# Shaping a minibinder against SdhE

The target is the FAD assembly factor SdhE from Pseudomonadota: MTGDAELETRRKRLLYRSVYRGNKENDILLGQFAQAHIEGFGALELDQYERLLNTSDNDIFDWITGKADVPPEADTPVLRQLLAFKVRF

The starting design is a 67-residue helical minibinder: SLKKEIDEAIKELSKNGGESYEKLKNLFSKKYSADFVDFLYKQAKEQSKNGKELLKKFVKLFYKFFQ

Here is the predicted structure of the unmutated complex.
């Protein structure tokens, strides 16, 4: 099994987790983001994104809407991409 | 029906934007949090050239996901 095949398997798994978190608001926000960005993620970005997906729905939502500041330990390039992402209509 | 209420609110927003947004916000907040509805409205406004385009975007998203 090549590293590229493992990466693609991981992308598909994290895309599924983005769309089907079980929180109506974050399923939309993270689902759109992952659909737009995950094909460009390498191993580093996938590590950062998986850590983000392990974060509570309330924290993620509060960061996206600006209700709470991002703590230093959560401040990754992938999270910054998420906060800059424009909702697709 | 909800679709009829949305269509009526759209018609009112074309005439008088502020009050009709509050009606749409109240309607969509039955299923989604008010903070989420406000966030999507701001996103639609930022991406739109005028109020008509904003309204189409804002309502289209909720039609898509309203179930």
């Amino acid at each position: 099994m090549t590293g590229d095949a493992e990466l693609e398997t991981r992308r598909k798994r994290l895309l599924y987790r983005s769309v089907y978190r079980g929180n109506k608001e974050n399923d939309i926000l993270l689902g759109q983001f992952a659909q737009a960005h995950i094909e460009g993620f390498g191993a580093l970005e996938l590590d950062q994104y998986e850590r983000l997906l392990n974060t509570s729905d309330n924290d993620i939502f509060d960061w996206i809407t600006g209700k709470a500041d991002v703590p230093p330990e959560a401040d990754t390039p992938v999270l910054r991409q998420l906060l800059a992402f424009k909702v697709r209509f | 029906s909800l679709k009829k209420e949305i269509d009526e609110a759209i018609k009112e927003l074309s005439k008088n934007g502020g009050e009709s947004y509050e009606k749409l916000k109240n309607l969509f907040s039955k299923k989604y949090s008010a903070d989420f509805v406000d966030f999507l409205y701001k996103q639609a406004k930022e991406q739109s050239k005028n109020g008509k385009e904003l309204l189409k975007k804002f309502v289209k998203l909720f039609y898509k996901f309203f179930q």

The site combines a helical face of the target, including Glu25, Ile28, Leu29 and Phe61, with its tail, which ends at Phe89. The binder meets it mainly through helices 3 and 4 and the loop before helix 3. Nothing is measured in a lab: structures and outcomes alike are computer predictions.

Every swap is in the binder, and each trial is built on and compared with the best design so far.

## Helices 3 and 4

Does Q43F + F58I affect binding? The binder's Gln43 hydrogen-bonds to the backbone of target Val87 and rests against Val87 and Phe89, while its Phe58 makes no lasting contact. It seems to: predicted binding weakens sharply, and the swaps are dropped. No reliable pose emerges. Phenylalanine cannot supply glutamine's hydrogen bond, though shrinking position 58 could also disturb the fold.

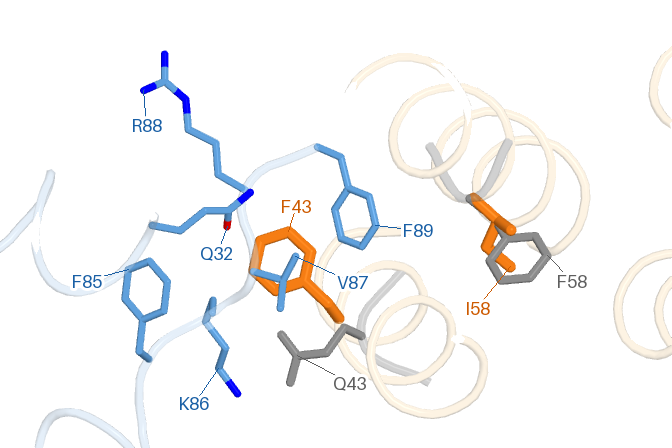
Q43F + F58I laid onto the earlier pose near target Val87 and Phe89, with old side chains gray, new ones orange and target residues blue. These views use one predicted model apiece and draw its polar contacts as dashes; the text counts only contacts that most of the models share.

Which way does affinity move with K31F + L61F + F65Y? The binder's Lys31 makes a backbone hydrogen bond to target Lys24, its Leu61 touches target Phe89, and its Phe65 touches target Ile28. Predicted affinity moves upward, and all three swaps are carried forward. Position 31 keeps its bond, the ring at 61 spans target Ile28, Val87 and Phe89, and Tyr65 adds a hydrogen bond to target Gln32. Binder Phe39 also reaches target Val87. Fuller packing and the new bond may both contribute.

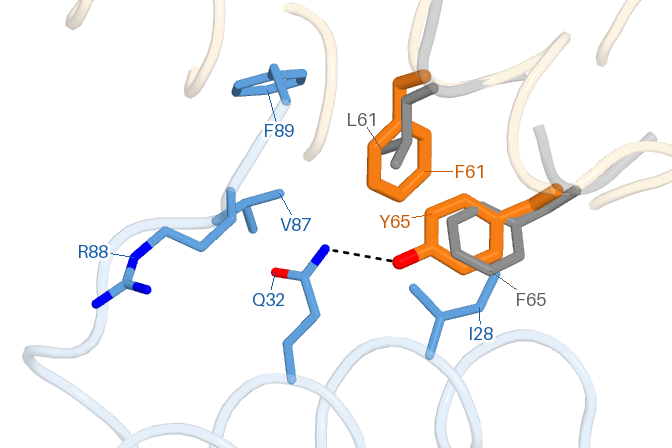
L61F + F65Y beside target Ile28, Gln32, Val87 and Phe89.

If the binder carried I10L + N16E + K60R, would it bind more strongly? Its Ile10 and Asn16 lie off the interface, and its Lys60 only grazes target Phe89. No, predicted binding stays about the same, and the swaps are not kept. Arg60 grazes that ring too, and the others add no contact.

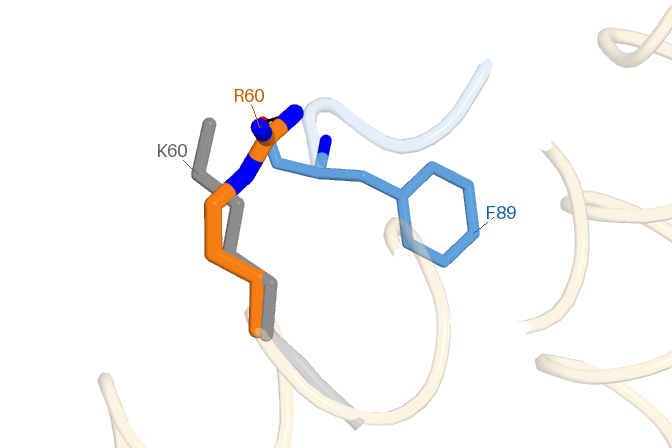
K60R beside target Phe89.

How does the binder compare after A44F + F61M + Y65L? Its Ala44 touches target Phe89, its Phe61 spans target Ile28, Val87 and Phe89, and its Tyr65 meets target Ile28 and Gln32. It is predicted to bind worse, so the swaps go. All three new residues touch target Phe89, but Met61 loses Ile28 and Val87, and Leu65 cannot hydrogen-bond to Gln32. Crowding around one ring seems a poor trade for broader contact.

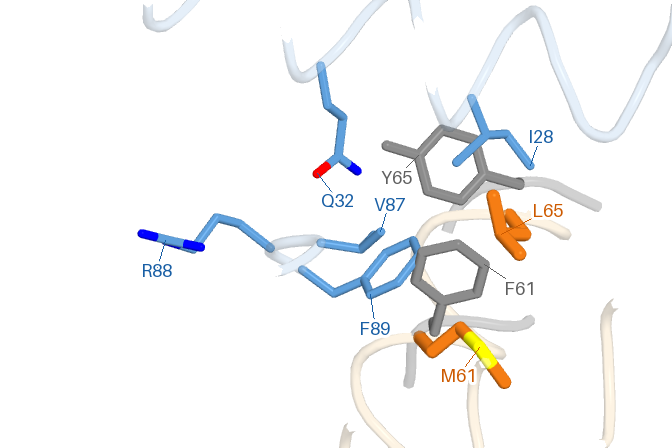
F61M + Y65L beside target Ile28, Gln32, Val87 and Phe89.

## The loop and the length of helix 3

Does S33N + D35A + Q43I change binding? The binder's Ser33 has a backbone hydrogen bond to target Glu25, its Asp35 touches target Phe61 and forms a salt bridge with Lys67, and its Gln43 bonds to target Val87. It appears to: modelled binding falls steeply, and the set is discarded. With no dependable pose, the loss of two polar links is only a plausible explanation.

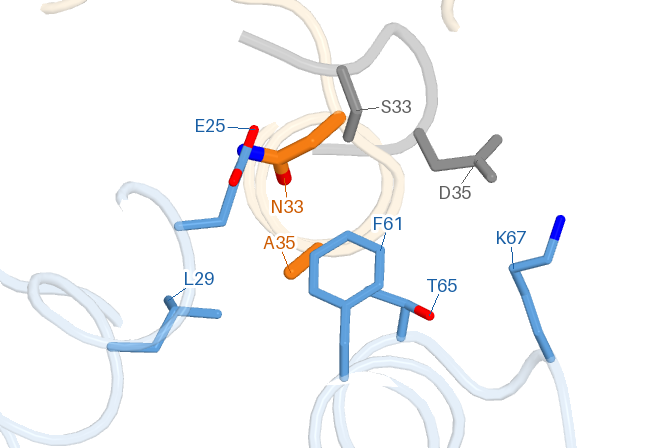
S33N + D35A laid onto the earlier pose near target Glu25, Phe61 and Lys67.

Where does affinity go with S33N + K60R + K64R? Binder Ser33 holds target Glu25, binder Lys60 brushes target Phe89, and binder Lys64 has no steady partner. Predicted affinity stays put, so nothing is adopted. Asn33 keeps the backbone bond and leans on target Glu25 and Phe61, while the arginines only skim the tail. This tolerance suggests that the previous loss came from D35A, Q43I or both.

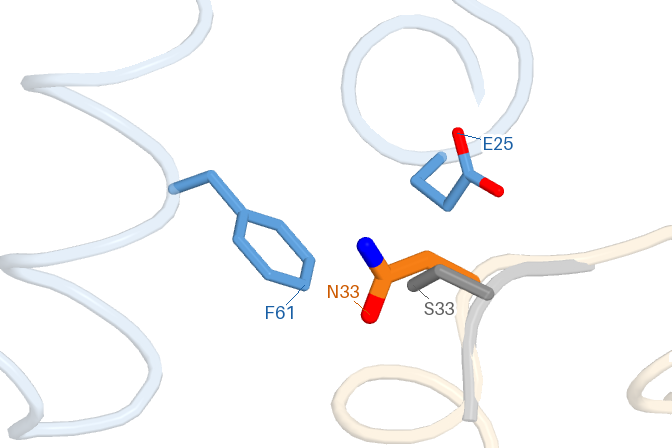
S33N beside target Glu25 and Phe61.

Would D35G + F39M + E46I strengthen binding? The binder's Asp35 and Glu46 form salt bridges with target Lys67 and Lys86, respectively, and its Phe39 covers target Ile64, Thr65 and Val87. No, it is predicted to weaken, and the swaps are dropped. Both bridges vanish, and Met39 touches only target Leu29. New contacts from binder Leu40 and Lys60 to target Phe89 apparently cannot compensate.

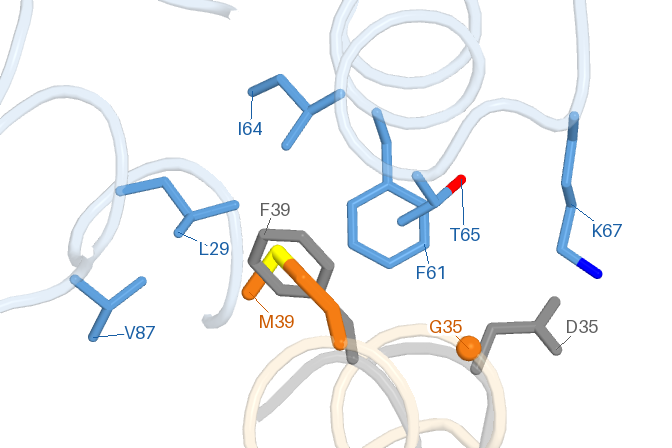
F39M + D35G near target Leu29, Phe61, Ile64, Thr65, Lys67 and Val87.

## The rim and the positions behind it

How does the binder fare with S14E + L54A + F66S? None of these binder positions steadily touches the target. It is predicted to bind better, and the swaps are carried forward. The new residues make no contact either, and binder Phe36 loses target Ile28, so the contacts do not explain the gain.

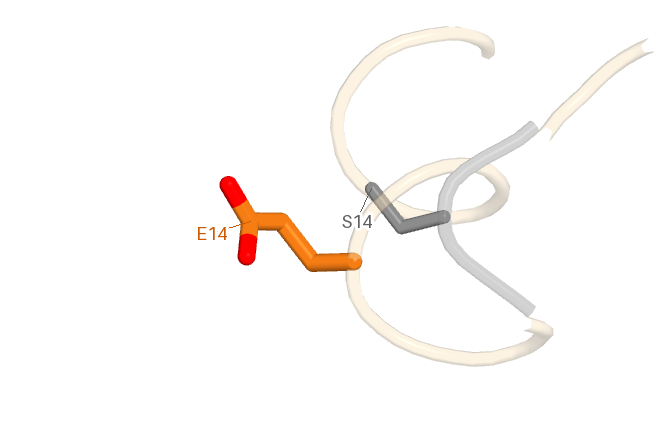
S14E, with the old binder laid onto the new pose and no target residue close enough to draw.

Does D35N + F36M matter? Binder Asp35 pairs with target Lys67, and binder Phe36 lies against target Glu25, Leu29 and Phe61. It seems to: computed binding weakens, and the pair is set aside. Both keep their packing partners, but neutral Asn35 forms no salt bridge, and the one from binder Glu46 to target Lys86 also goes. Lost charge pairing or the missing ring could be responsible.

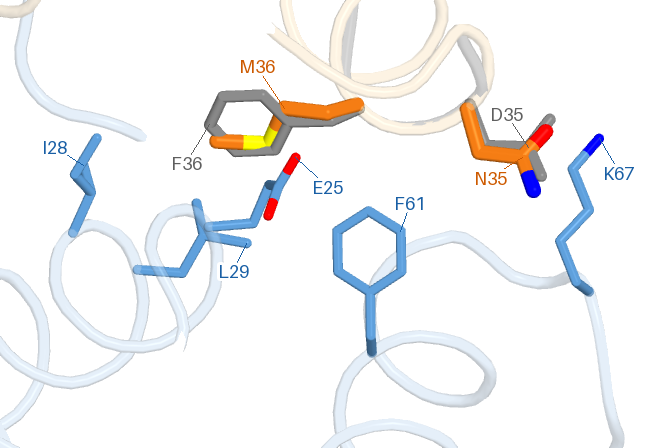
F36M + D35N beside target Glu25, Leu29, Phe61 and Lys67.

Which way does G18E + E19K move affinity? Both binder positions sit where a loop enters helix 2, away from the target. Predicted affinity rises, and both swaps are kept. Neither makes contact, but binder Lys64 now hydrogen-bonds to the backbone of target Arg88, perhaps through a small shift in how the helices sit.

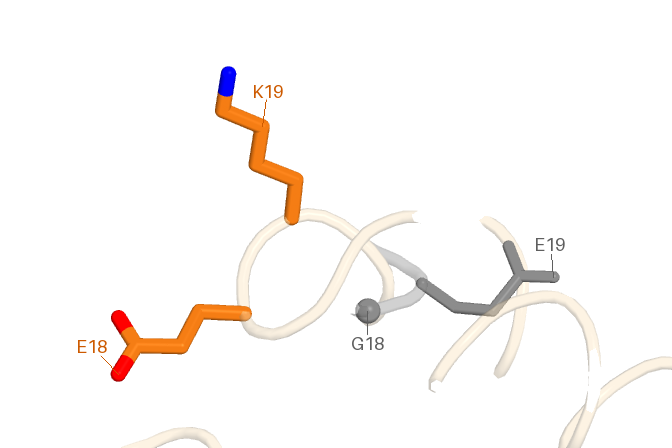
G18E + E19K, with the old binder laid onto the new pose and no target residue close enough to draw.

Would N16E + N26K + K60R tighten binding? Binder Asn16 and Asn26 are off the interface, while binder Lys60 now rests on target Phe89. No, binding is expected to weaken, and the swaps go. Arg60 loses its contact, and the bond from binder Lys64 to target Arg88 disappears. Both losses may loosen the hold on the tail.

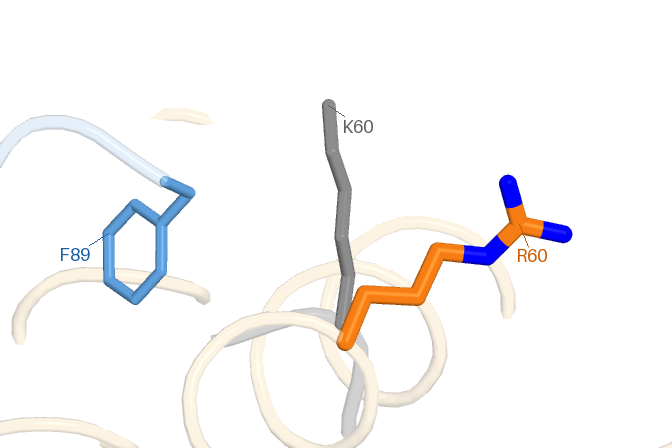
K60R near target Phe89.

## Along the target's tail

How does the binder compare after Q43Y + A44I + Q47T? Its Gln43 and Gln47 both hydrogen-bond to the backbone of target Val87, and they and Ala44 touch target Phe89. It is predicted to bind far worse, so none is kept. Tyr43 and Ile44 still touch the tail, but short Thr47 does not, and both bonds are gone, along with that of binder Lys64. Exposed backbone probably needs polar partners with glutamine's reach.

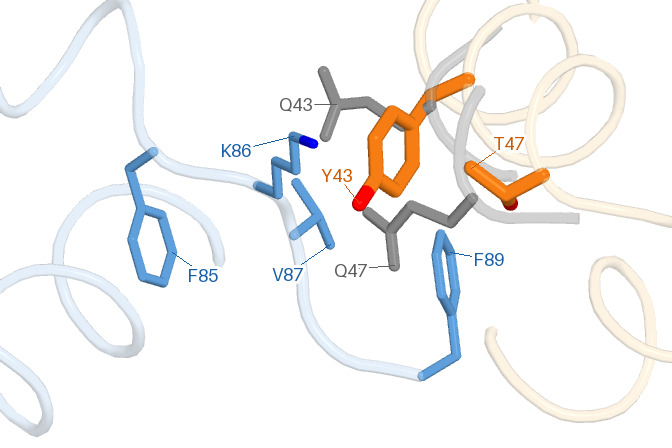
Q43Y + Q47T near target Lys86, Val87 and Phe89.

Does Y21F + K60R affect binding? Binder Tyr21 has no steady target contact, and binder Lys60 lies on target Phe89. It seems to: predicted binding drops, and the pair is discarded. Arg60 just brushes the ring, and binder Lys64 again loses target Arg88. K60R appeared harmless before that bond existed, so it may interfere with it, though it is never tried alone.

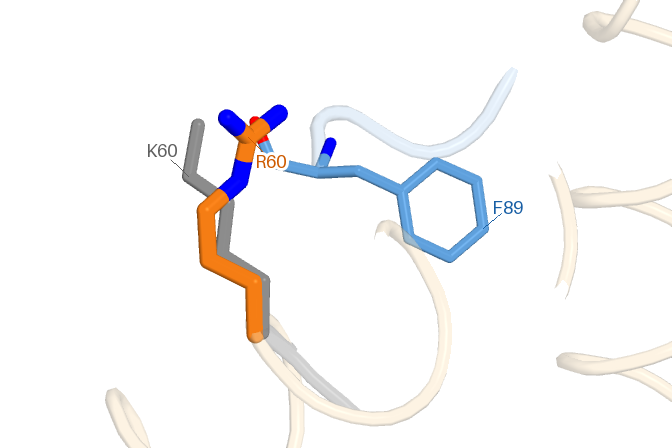
K60R beside target Phe89.

## The target's helical face

Where does F36Y + F39L + K64L take affinity? Binder Phe36 touches target Glu25, Leu29 and Phe61, binder Phe39 covers target Ile64, Thr65 and Val87, and binder Lys64 bonds to target Arg88. The prediction is downward, and the swaps are dropped. Tyr36 keeps its partners, but Leu39 reaches only target Leu29, and Leu64 touches nothing steadily. As with methionine, leucine at 39 seems unable to span the patch.

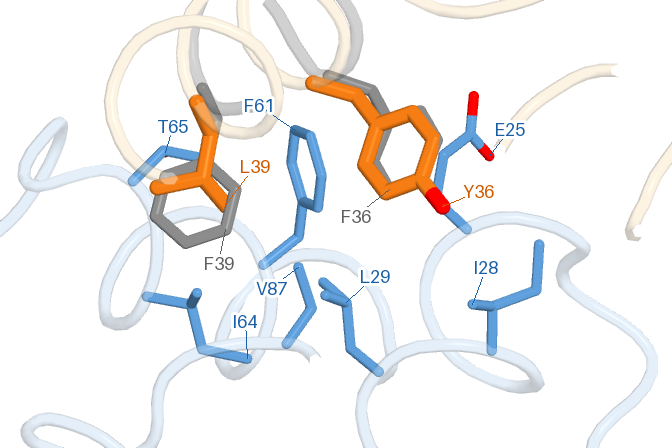
F36Y + F39L near target Glu25, Leu29, Phe61, Ile64, Thr65 and Val87.

Would E18G + F39Y + Y65F improve binding? Binder Glu18 makes no contact, binder Phe39 covers the same patch, and binder Tyr65 touches target Ile28 and bonds to Gln32. No, modelled binding weakens, so the set goes. Tyr39 keeps its contacts, but Phe65 lacks the hydroxyl for target Gln32, and binder Lys64 releases target Arg88. Those lost bonds may account for the decline.

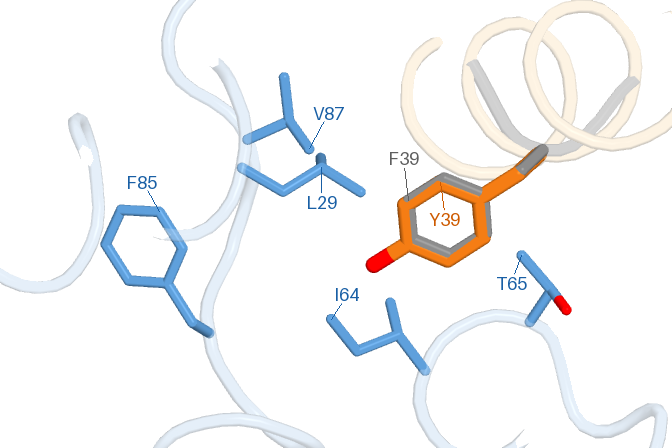
F39Y beside target Ile64, Thr65 and Val87.

## Facing target Val87, Arg88 and Phe89

How does the binder fare with L40Y + A44V + K64Q? Its Leu40, Ala44 and Lys64 meet target Val87, Phe89 and Arg88, respectively. It is predicted to bind far worse, and the swaps are not kept. Tyr40 bonds to the backbone of target Arg88 and Val44 still touches Phe89, but Gln64 loses contact, and binder Phe39 and Phe61 both leave target Val87. The added bulk may displace the tail.

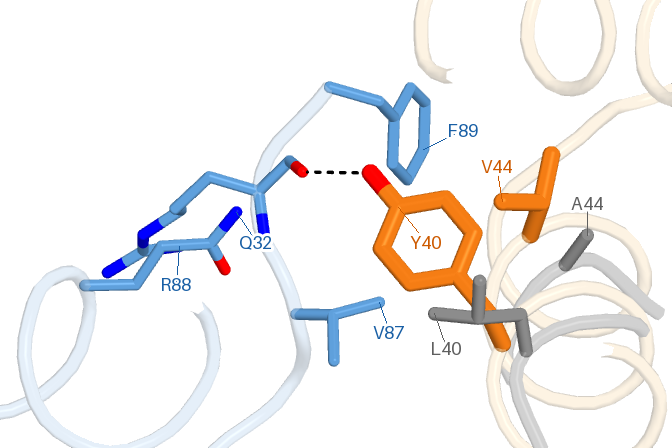
L40Y + A44V beside target Val87, Arg88 and Phe89.

Does L40E + A44T + K64E alter binding? Binder Leu40 and Ala44 offer nonpolar surface to target Val87 and Phe89, while binder Lys64 bonds to the backbone of target Arg88. It appears to: predicted binding weakens greatly, and the set is dropped. No trustworthy pose results. Glutamate probably suits neither a greasy patch nor a backbone carbonyl.

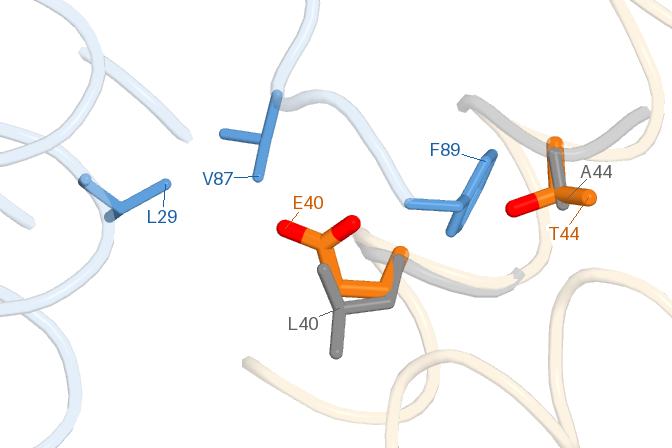
L40E + A44T laid onto the earlier pose near target Leu29, Val87 and Phe89.

## What SdhE asks of a binder

The best design carries S14E + G18E + E19K + K31F + L54A + L61F + F65Y + F66S and is predicted to bind far better than the start: SLKKEIDEAIKELEKNGEKSYEKLKNLFSKFYSADFVDFLYKQAKEQSKNGKEALKKFVKFFYKYSQ

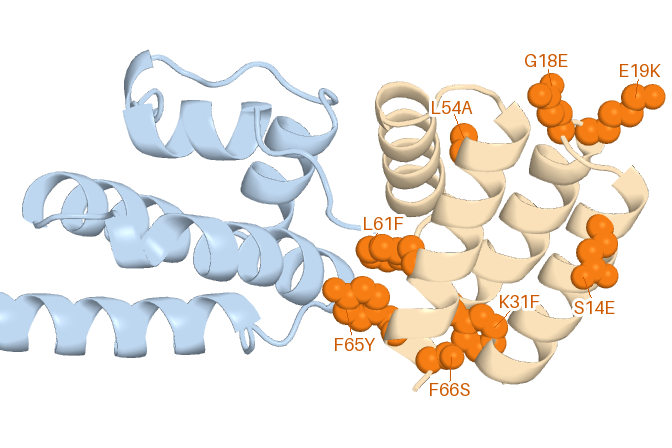
The final complex, with the target pale blue, the binder pale orange and side chains that differ from the start as orange spheres.

Because swaps came in groups, single-position preferences are inferences. The predictions favor phenylalanines at binder positions 36, 39 and 61, covering the target's helical face and tail, with leucine at 40 and a small alanine at 44.

They also favor well-placed polar partners on the binder: Gln43 and Gln47 for the backbone of target Val87, Lys64 for that of target Arg88, Asp35 for target Lys67, and Tyr65 for target Gln32. Binder positions 31 and 33 make backbone bonds that survive the side-chain changes seen in reliable poses, and positions off the interface can matter too.

Avoid replacing the glutamine at 43, neutralizing 35, trading the rings for aliphatic chains, or adding bulk or charge at 40 and 44: every design that does so is predicted to bind worse.